# Shaping a minibinder against a Leptospiraceae response regulatory domain

A tryptophan set in a phenylalanine-rich helix is the most distinctive residue of the site on this target, a response regulatory domain-containing protein from Leptospiraceae.

Target sequence: MKRVLIVDDNDRYANNLKSYFDSKNIPSDRAMDAKEGLALFTKNPNYDMIVSDVTMETQTSGLWMMRQIYKAGYKGILVIASTGFDVIGVMPFSSLFLPWFCGLHWMIPKVPLKQGTVEWVPTALCRGKSNPF

Starting binder, 90 residues: NRREARELMRRIKSLFKEAKKKIDEAIAAGKADEEVVEELRMLSALVDALDAAVRKRDEDDDDDDDEFSEAVLFFLYLLLDFLEEILSKQ

Backbone model:
Amino acid sequence: MKRVLIVDDNDRYANNLKSYFDSKNIPSDRAMDAKEGLALFTKNPNYDMIVSDVTMETQTSGLWMMRQIYKAGYKGILVIASTGFDVIGVMPFSSLFLPWFCGLHWMIPKVPLKQGTVEWVPTALCRGKSNPF
Amino acid sequence: NRREARELMRRIKSLFKEAKKKIDEAIAAGKADEEVVEELRMLSALVDALDAAVRKRDEDDDDDDDEFSEAVLFFLYLLLDFLEEILSKQ
């Protein structure tokens, strides 16, 4: 994995993600919102992974950004950082609908991420895997 | 959050019914886009599941489900945006 795009307007989450990728010697760029994320992706579509918050300009702007990138033919790994998507009553939507909607591969829970811990939760596209590496 | 979720769910059901009516008419006329029909099937299952989740939360009177509430609202907003896009394109 050679380069990651981080899309998150919250410095704490973005810095914790950057520190995680730095510890793996993986360079990362940061966008502050979905508009900037699309602009950076358009300028350099060769990111191996895109990690995005969901709620930025709107409640769902990160997902709409990823849908645009996915529909444009992006072949890399799409990831959200979010809360509550892995609860039993919600997991079928997160695991099945989001891969269909925007090509989602992985989810990173925000509660551990706030404390500096990156946990990898697969969607149906990545069942049986423990991380994207 | 419960009142917001119920209000969103009511709007979603109304918009879904309108979208279904338009697409059923398109199917009958032989003009239906197969992708749009599949999207509606996916949305039907999602609407039903989210409605059930919203109703179960109201019945339990449990205020400790902050993560569940955020996830439900997140999907309700996504579903609302998606339905509005479909209707605006038809």

That tryptophan is the target's Trp100. Each trial mutated the baseline, meaning the best binder so far, and was compared with it. All structures and changes in binding came from computation, not experiment.

## Trial 1: M42L+A71Y+E85I

The binder's Met42 sat in helix 2, and Ala71 and Glu85 in helix 3. Their contacts were unknown, since the starting design could not be placed reliably on the target. The variant was inferior by the score. It also lacked a dependable pose, leaving no structural explanation.

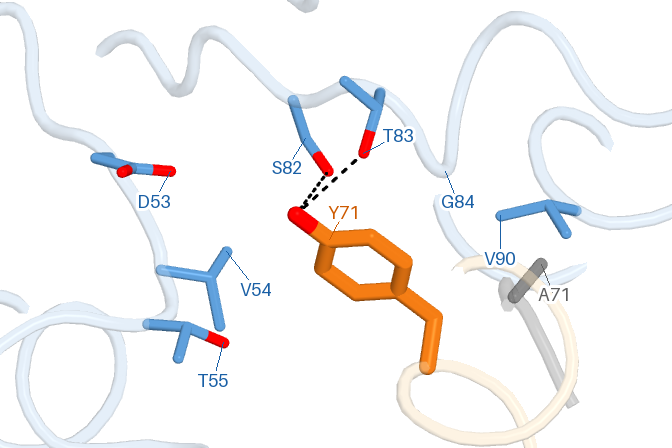
A71Y near target Val54, Thr83 and Val90, with the old side chain gray, the new one orange and target residues blue. These views use one predicted model apiece and draw its polar contacts as dashes; the text follows the consensus of the predictions, so the two can differ.

## Trial 2: F75S

Phe75 in helix 3, its contacts likewise unknown, became serine. This proved superior by the score and became the baseline. A credible pose emerged, with Ser75 against the target's Phe93. Removing a bulky ring may have let the helix settle in this version of the binder.

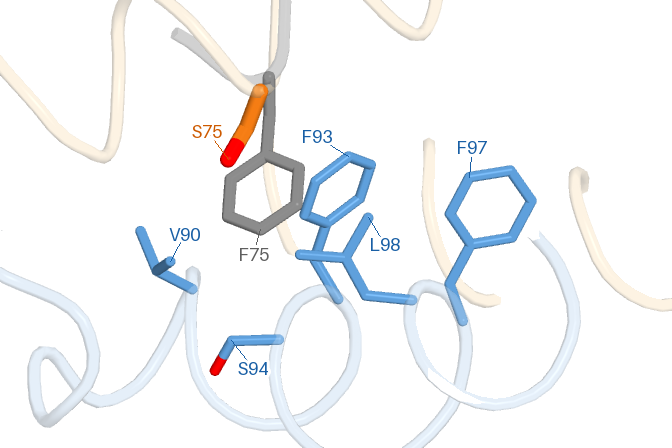
F75S beside target Val90, Phe93 and Phe97.

## Trial 3: A49E+E67P+E70R

In helix 2, Ala49 grazed target Gly89 and Pro92. In helix 3, Glu67 leaned on target Thr83, while Glu70 hydrogen-bonded to target Ser82 and Thr83 and formed a salt bridge with Lys110, despite the nearby negative Asp53. The combination was inferior by the score, and its placement became uncertain. Reversing a charge beside the lysine, or putting proline in a helix, could account for that.

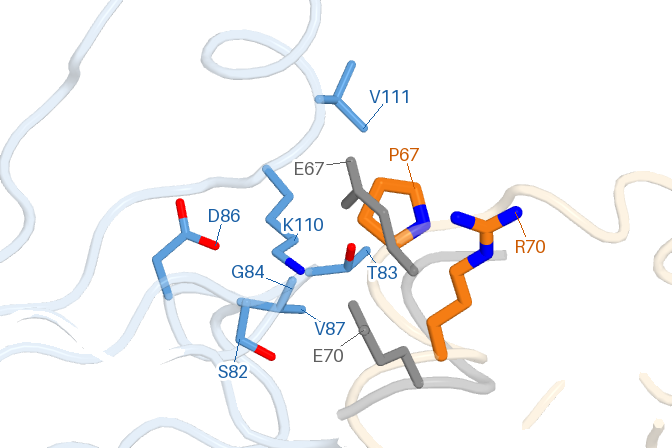
E67P+E70R near target Ser82, Thr83 and Lys110.

## Trial 4: A49N+F74H

The lightly engaged Ala49 changed along with Phe74, whose ring reached from helix 3 to target Val54, Leu63, Ser82, Phe85 and Phe93. The score was about level, and the baseline stood.

His74 kept target Val54 and hydrogen-bonded to Thr55, while Asn49 had no stable partner. Binder Glu70 lost its salt bridge, but Ala71 reached target Val90 and Glu85 reached target Trp64. Gains and losses perhaps cancelled.

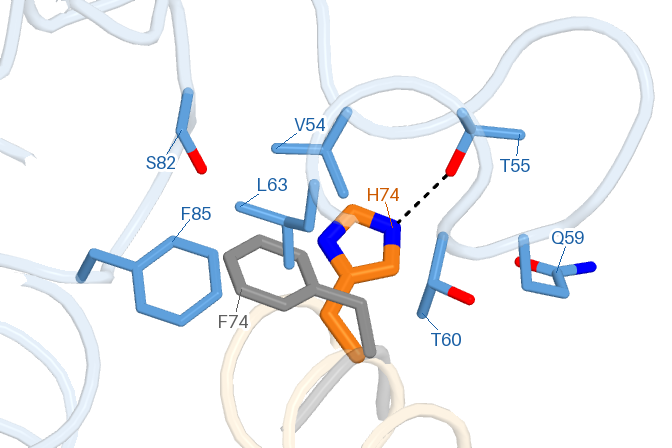
F74H among target Val54, Thr55, Leu63 and Phe85.

## Trial 5: A71I

Ala71 lay against the target's loop at Gly84 and Phe85, sharing a backbone hydrogen bond with Thr83. Isoleucine made little difference to the score and was not kept. It added target Val90 but gave up the hydrogen bond, and binder Leu78 left target Thr60, apparently an even trade.

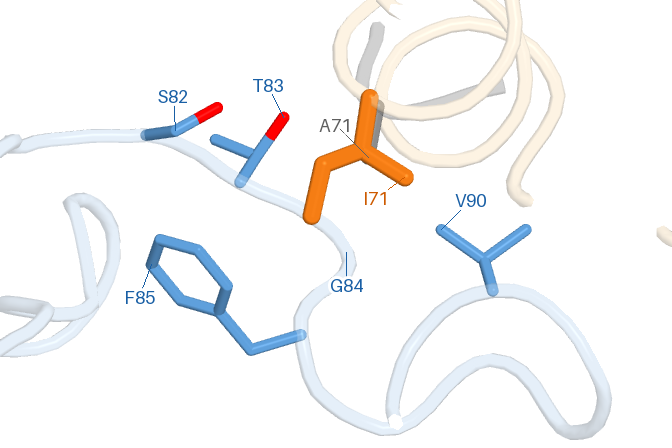
A71I beside target Gly84, Phe85 and Val90.

## Trial 6: L43M+L46M+L78H

In helix 2, Leu43 had no lasting contact, while Leu46 touched target Pro92, Phe93 and Phe97. Leu78 in helix 3 nestled among target Thr60, Trp64, Phe93, Phe97 and Phe101. The variant was far inferior by the score and could not be placed reliably. A polar histidine in that largely aromatic patch was a plausible cause, though not tested alone.

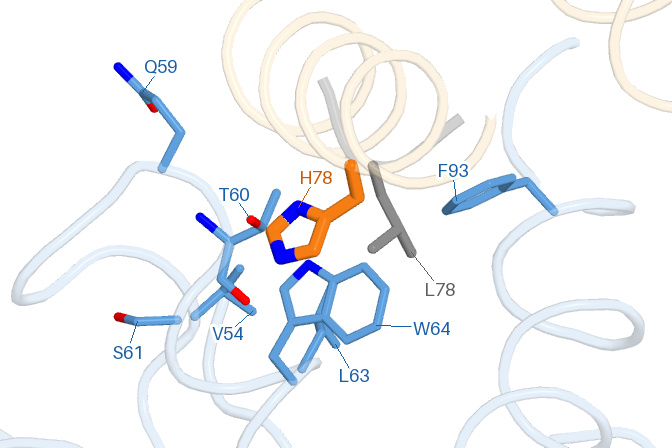
L78H laid onto the earlier design's pose, near target Thr60, Trp64 and Phe93.

## Trial 7: F82Y

Phe82 in helix 3 rested on target Phe97 and Trp100. Adding a hydroxyl left the score essentially unchanged, so phenylalanine stayed. Tyr82 retained only the tryptophan contact, and its hydroxyl seemed to find no partner.

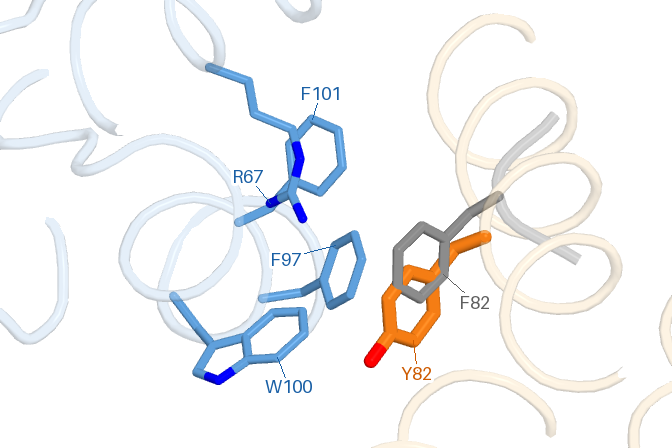
F82Y near target Phe97, Trp100 and Phe101.

## Trial 8: E67A+E70R+Y77R

Along helix 3, Glu67 touched target Thr83, Glu70 bonded to target Ser82, Thr83 and Lys110, and Tyr77 lay against target Gln59. By the score, the result was inferior, and no trustworthy pose remained. E70R was shared with trial 3, which cast suspicion on the charge reversal without isolating it.

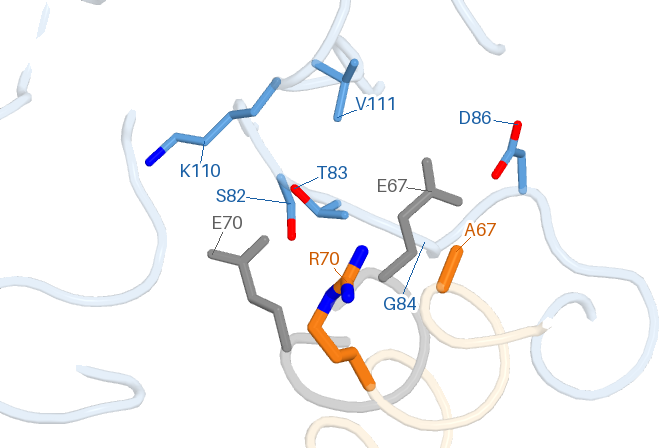
E67A+E70R near target Ser82, Thr83 and Lys110.

## Trial 9: D81E

Asp81 in helix 3 hydrogen-bonded to target Thr60. Lengthening it to glutamate gave a design far superior by the score, which became the baseline.

Glu81 hydrogen-bonded to both Thr60 and Trp64 of the target and also lay against them, although binder Ala53 left target Gly89. The charge was the same, so reach probably mattered: an extra methylene could bring the carboxylate to both the threonine hydroxyl and the indole NH.

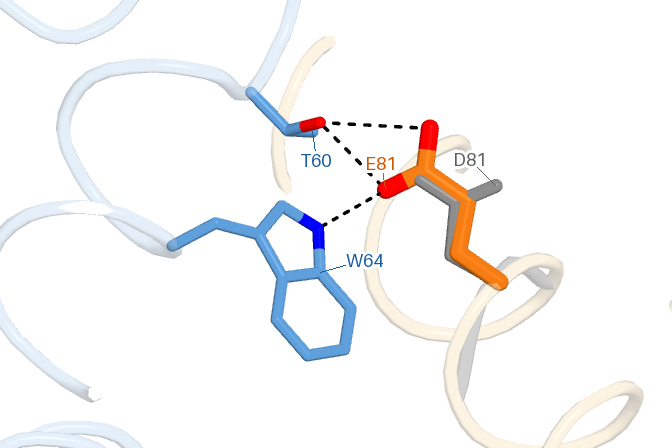
D81E beside target Thr60 and Trp64.

## Trial 10: A71Q

Ala71 still touched target Gly84 and Phe85 and bonded to the backbone of Thr83. Glutamine came out inferior by the score. It reached target Val90 and hydrogen-bonded to Ser94 and the Phe85 backbone, but the Thr83 bond disappeared. Burying a polar amide may have cost more than the new bonds returned.

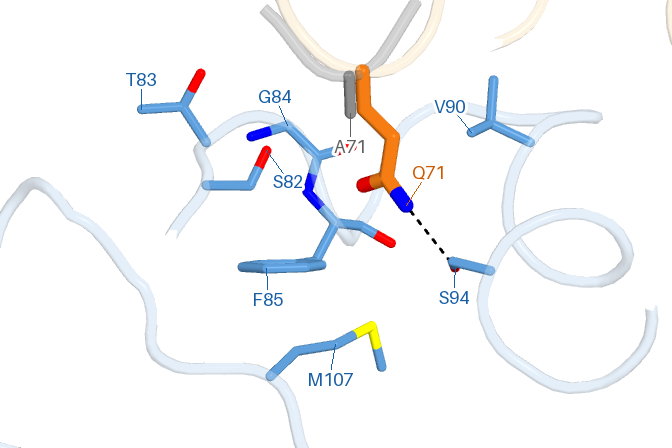
A71Q near target Thr83, Phe85, Val90 and Ser94.

## Trial 11: M42L+L43F+E81R

Met42 touched target Phe97 and Trp100, Leu43 now met target Phe97, and Glu81 bridged target Thr60 and Trp64. Replacing them was far inferior by the score and left the pose unresolved. Arginine's side chain cannot accept hydrogen bonds as glutamate's does, a likely cause, although the helix 2 mutations may have contributed.

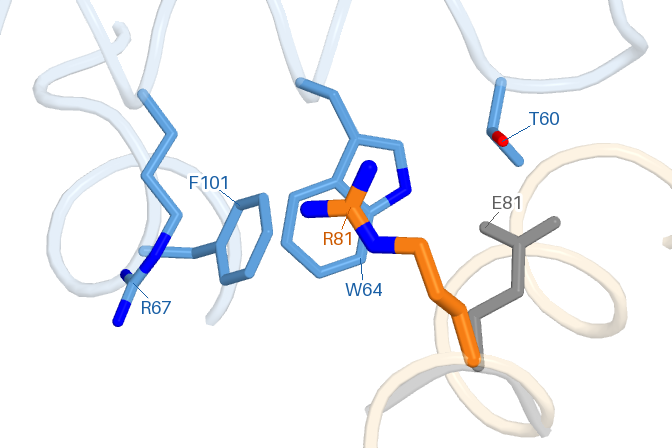
E81R laid onto the earlier design's pose, near target Thr60, Trp64 and Arg67.

## Trial 12: E38H+L46F

In helix 2, Glu38 had no consistent partner, while Leu46 sat on target Pro92, Phe93 and Phe97. The pair was superior by the score, and both were carried forward.

Phe46 kept those contacts and added target Leu96. Binder Ala53 regained target Gly89, while binder Phe74 left target Phe93. Since His38 remained unengaged, broader hydrophobic coverage by the ring was the likelier explanation, though neither mutation was tried alone.

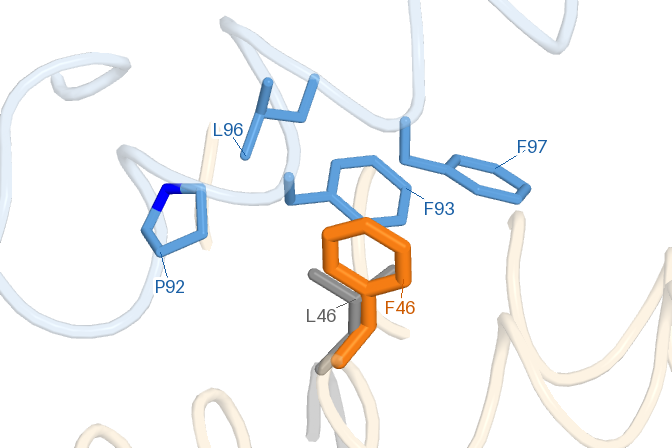
L46F beside target Pro92, Phe93, Leu96 and Phe97.

## Trial 13: L43M+L78S

Leu43 touched target Phe97, and Leu78 met target Thr60, Trp64, Phe93 and Phe101. The variant was far inferior by the score, with no reliable placement. Small, polar serine probably left the aromatic patch unfilled. However, L43M was also present in trial 6, so its effect could not be separated.

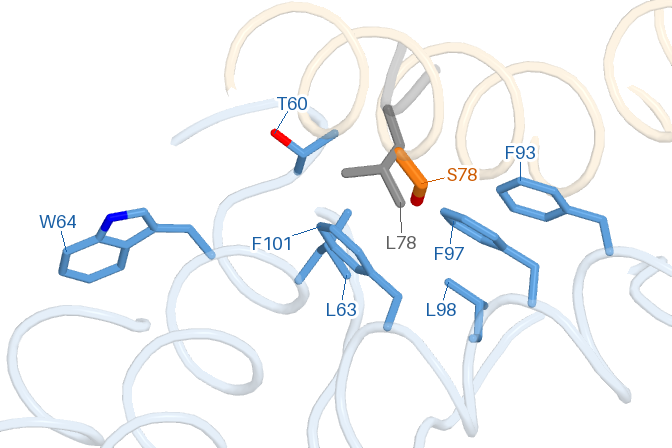
L78S among target Thr60, Trp64, Phe93 and Phe101.

## Trial 14: S75Y

Ser75 touched only the target's Phe93. Tyrosine was inferior by the score. It spread over target Val90, Phe93, Ser94 and Leu98 and hydrogen-bonded to Ser94, and salt bridges formed elsewhere. Yet binder Met42, Phe46 and Leu50 lost target Phe97, Pro92 and Val90 respectively, suggesting that the ring disturbed the seating of helix 2.

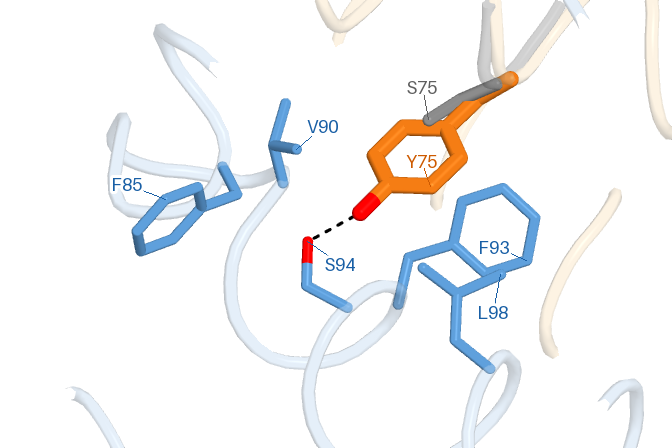
S75Y near target Val90, Phe93, Ser94 and Leu98.

## Trial 15: A71Q

Glutamine again replaced Ala71, which held the same contacts with target Thr83, Gly84 and Phe85 in the newer baseline. The score once more rated it inferior. Gln71 bonded to target Ser94 but lost the Thr83 backbone bond, and binder Phe46 slipped off target Leu96. A long polar side chain seemed poorly suited to this loop.

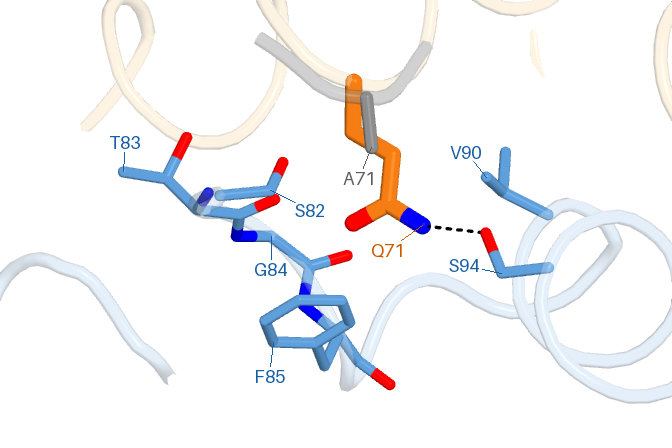
A71Q beside target Thr83, Gly84, Phe85 and Ser94.

## Trial 16: E39D+A53I+S75Y

In helix 2, Glu39 lay on target Trp100 and Ala53 on target Gly89, while Ser75 in helix 3 touched target Phe93. Together the mutations were superior by the score and entered the baseline.

The pose shifted. Asp39 kept target Trp100 and formed a salt bridge with Arg67. Ile53 and Ala49 met target Phe93, and Tyr75 fitted among target Phe85, Val90, Phe93 and Phe97, hydrogen-bonding to Ser94. Binder Phe46 exchanged target Pro92 for Trp100, while Met42 and Leu43 left target Phe97. Because S75Y alone had been inferior, its companions presumably allowed an arrangement that accommodated the ring.

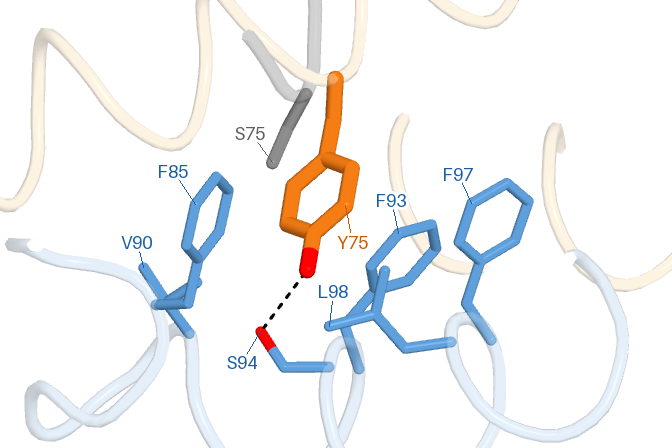
S75Y among target Phe85, Val90, Phe93, Ser94 and Phe97.

## Trial 17: M42E+A49L+F82T

Met42 rested on target Trp100, Ala49 on target Phe93, and Phe82 on target Trp64, Arg67, Trp100 and Phe101. This set was superior by the score and was kept.

Glu42 added a hydrogen bond to target Trp100, Leu49 offered target Phe93 a larger side chain, and Thr82 retained target Trp100 and Phe101. Binder Arg57 bonded to the backbone of target Ile88. Binder Glu35 and Asp39 lost their salt bridges, while Glu85 gained one with target Arg67, although binder Lys89 brought a like charge close. Better packing and new polar bonds may both have helped.

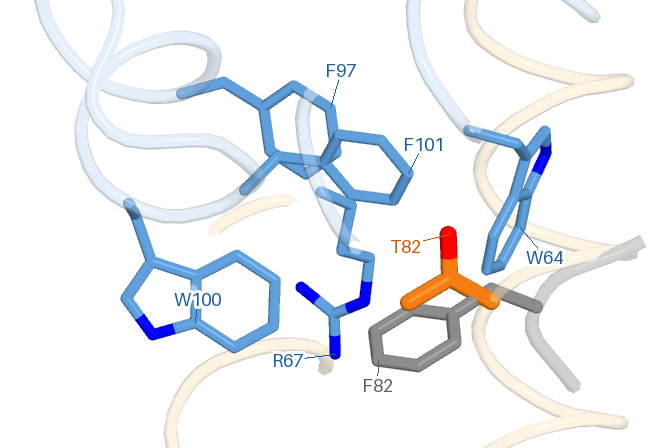
F82T near target Trp64, Arg67, Trp100 and Phe101.

## The final design

Trial 17 gave the best design, far superior to the start by the score and with a confidently predicted interface. It carried E38H+E39D+M42E+L46F+A49L+A53I+F75Y+D81E+F82T.

Final sequence: NRREARELMRRIKSLFKEAKKKIDEAIAAGKADEEVVHDLRELSAFVDLLDAIVRKRDEDDDDDDDEFSEAVLFYLYLLLETLEEILSKQ

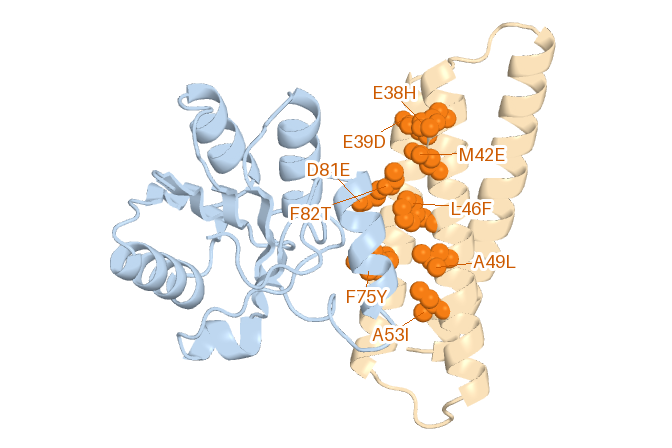
The whole final complex, with the target pale blue, the binder pale orange and side chains that differ from the start as orange spheres.

## What this target wants from a binder

The predictions favored a hydrophobic face built from two helices. On binder helix 2, aromatic Phe46 spanned target Phe93, Leu96, Phe97 and Trp100, while aliphatic Leu49, Leu50 and Ile53 gathered around target Phe93. On helix 3, Phe74 covered target Val54, Leu63 and Phe85, and Leu78 sat among target Trp64, Phe97 and Phe101. Tyrosine at binder position 75 was favored over serine only alongside mutations in helix 2.

Around that face, the predictions favored well-placed carboxylates. The clearest case was binder Glu81, long enough to reach target Thr60 and Trp64. Binder Glu42 and Glu85 paired with target Trp100 and Arg67 respectively. Alanine sufficed at binder position 71, where glutamine was disfavored.

Predicted binding suffered most in combinations that altered binder Leu43 and either made position 78 polar or put arginine at 81. It also fell in both combinations with arginine at 70. Those combinations are the ones to avoid, though no single mutation within them was shown to be responsible.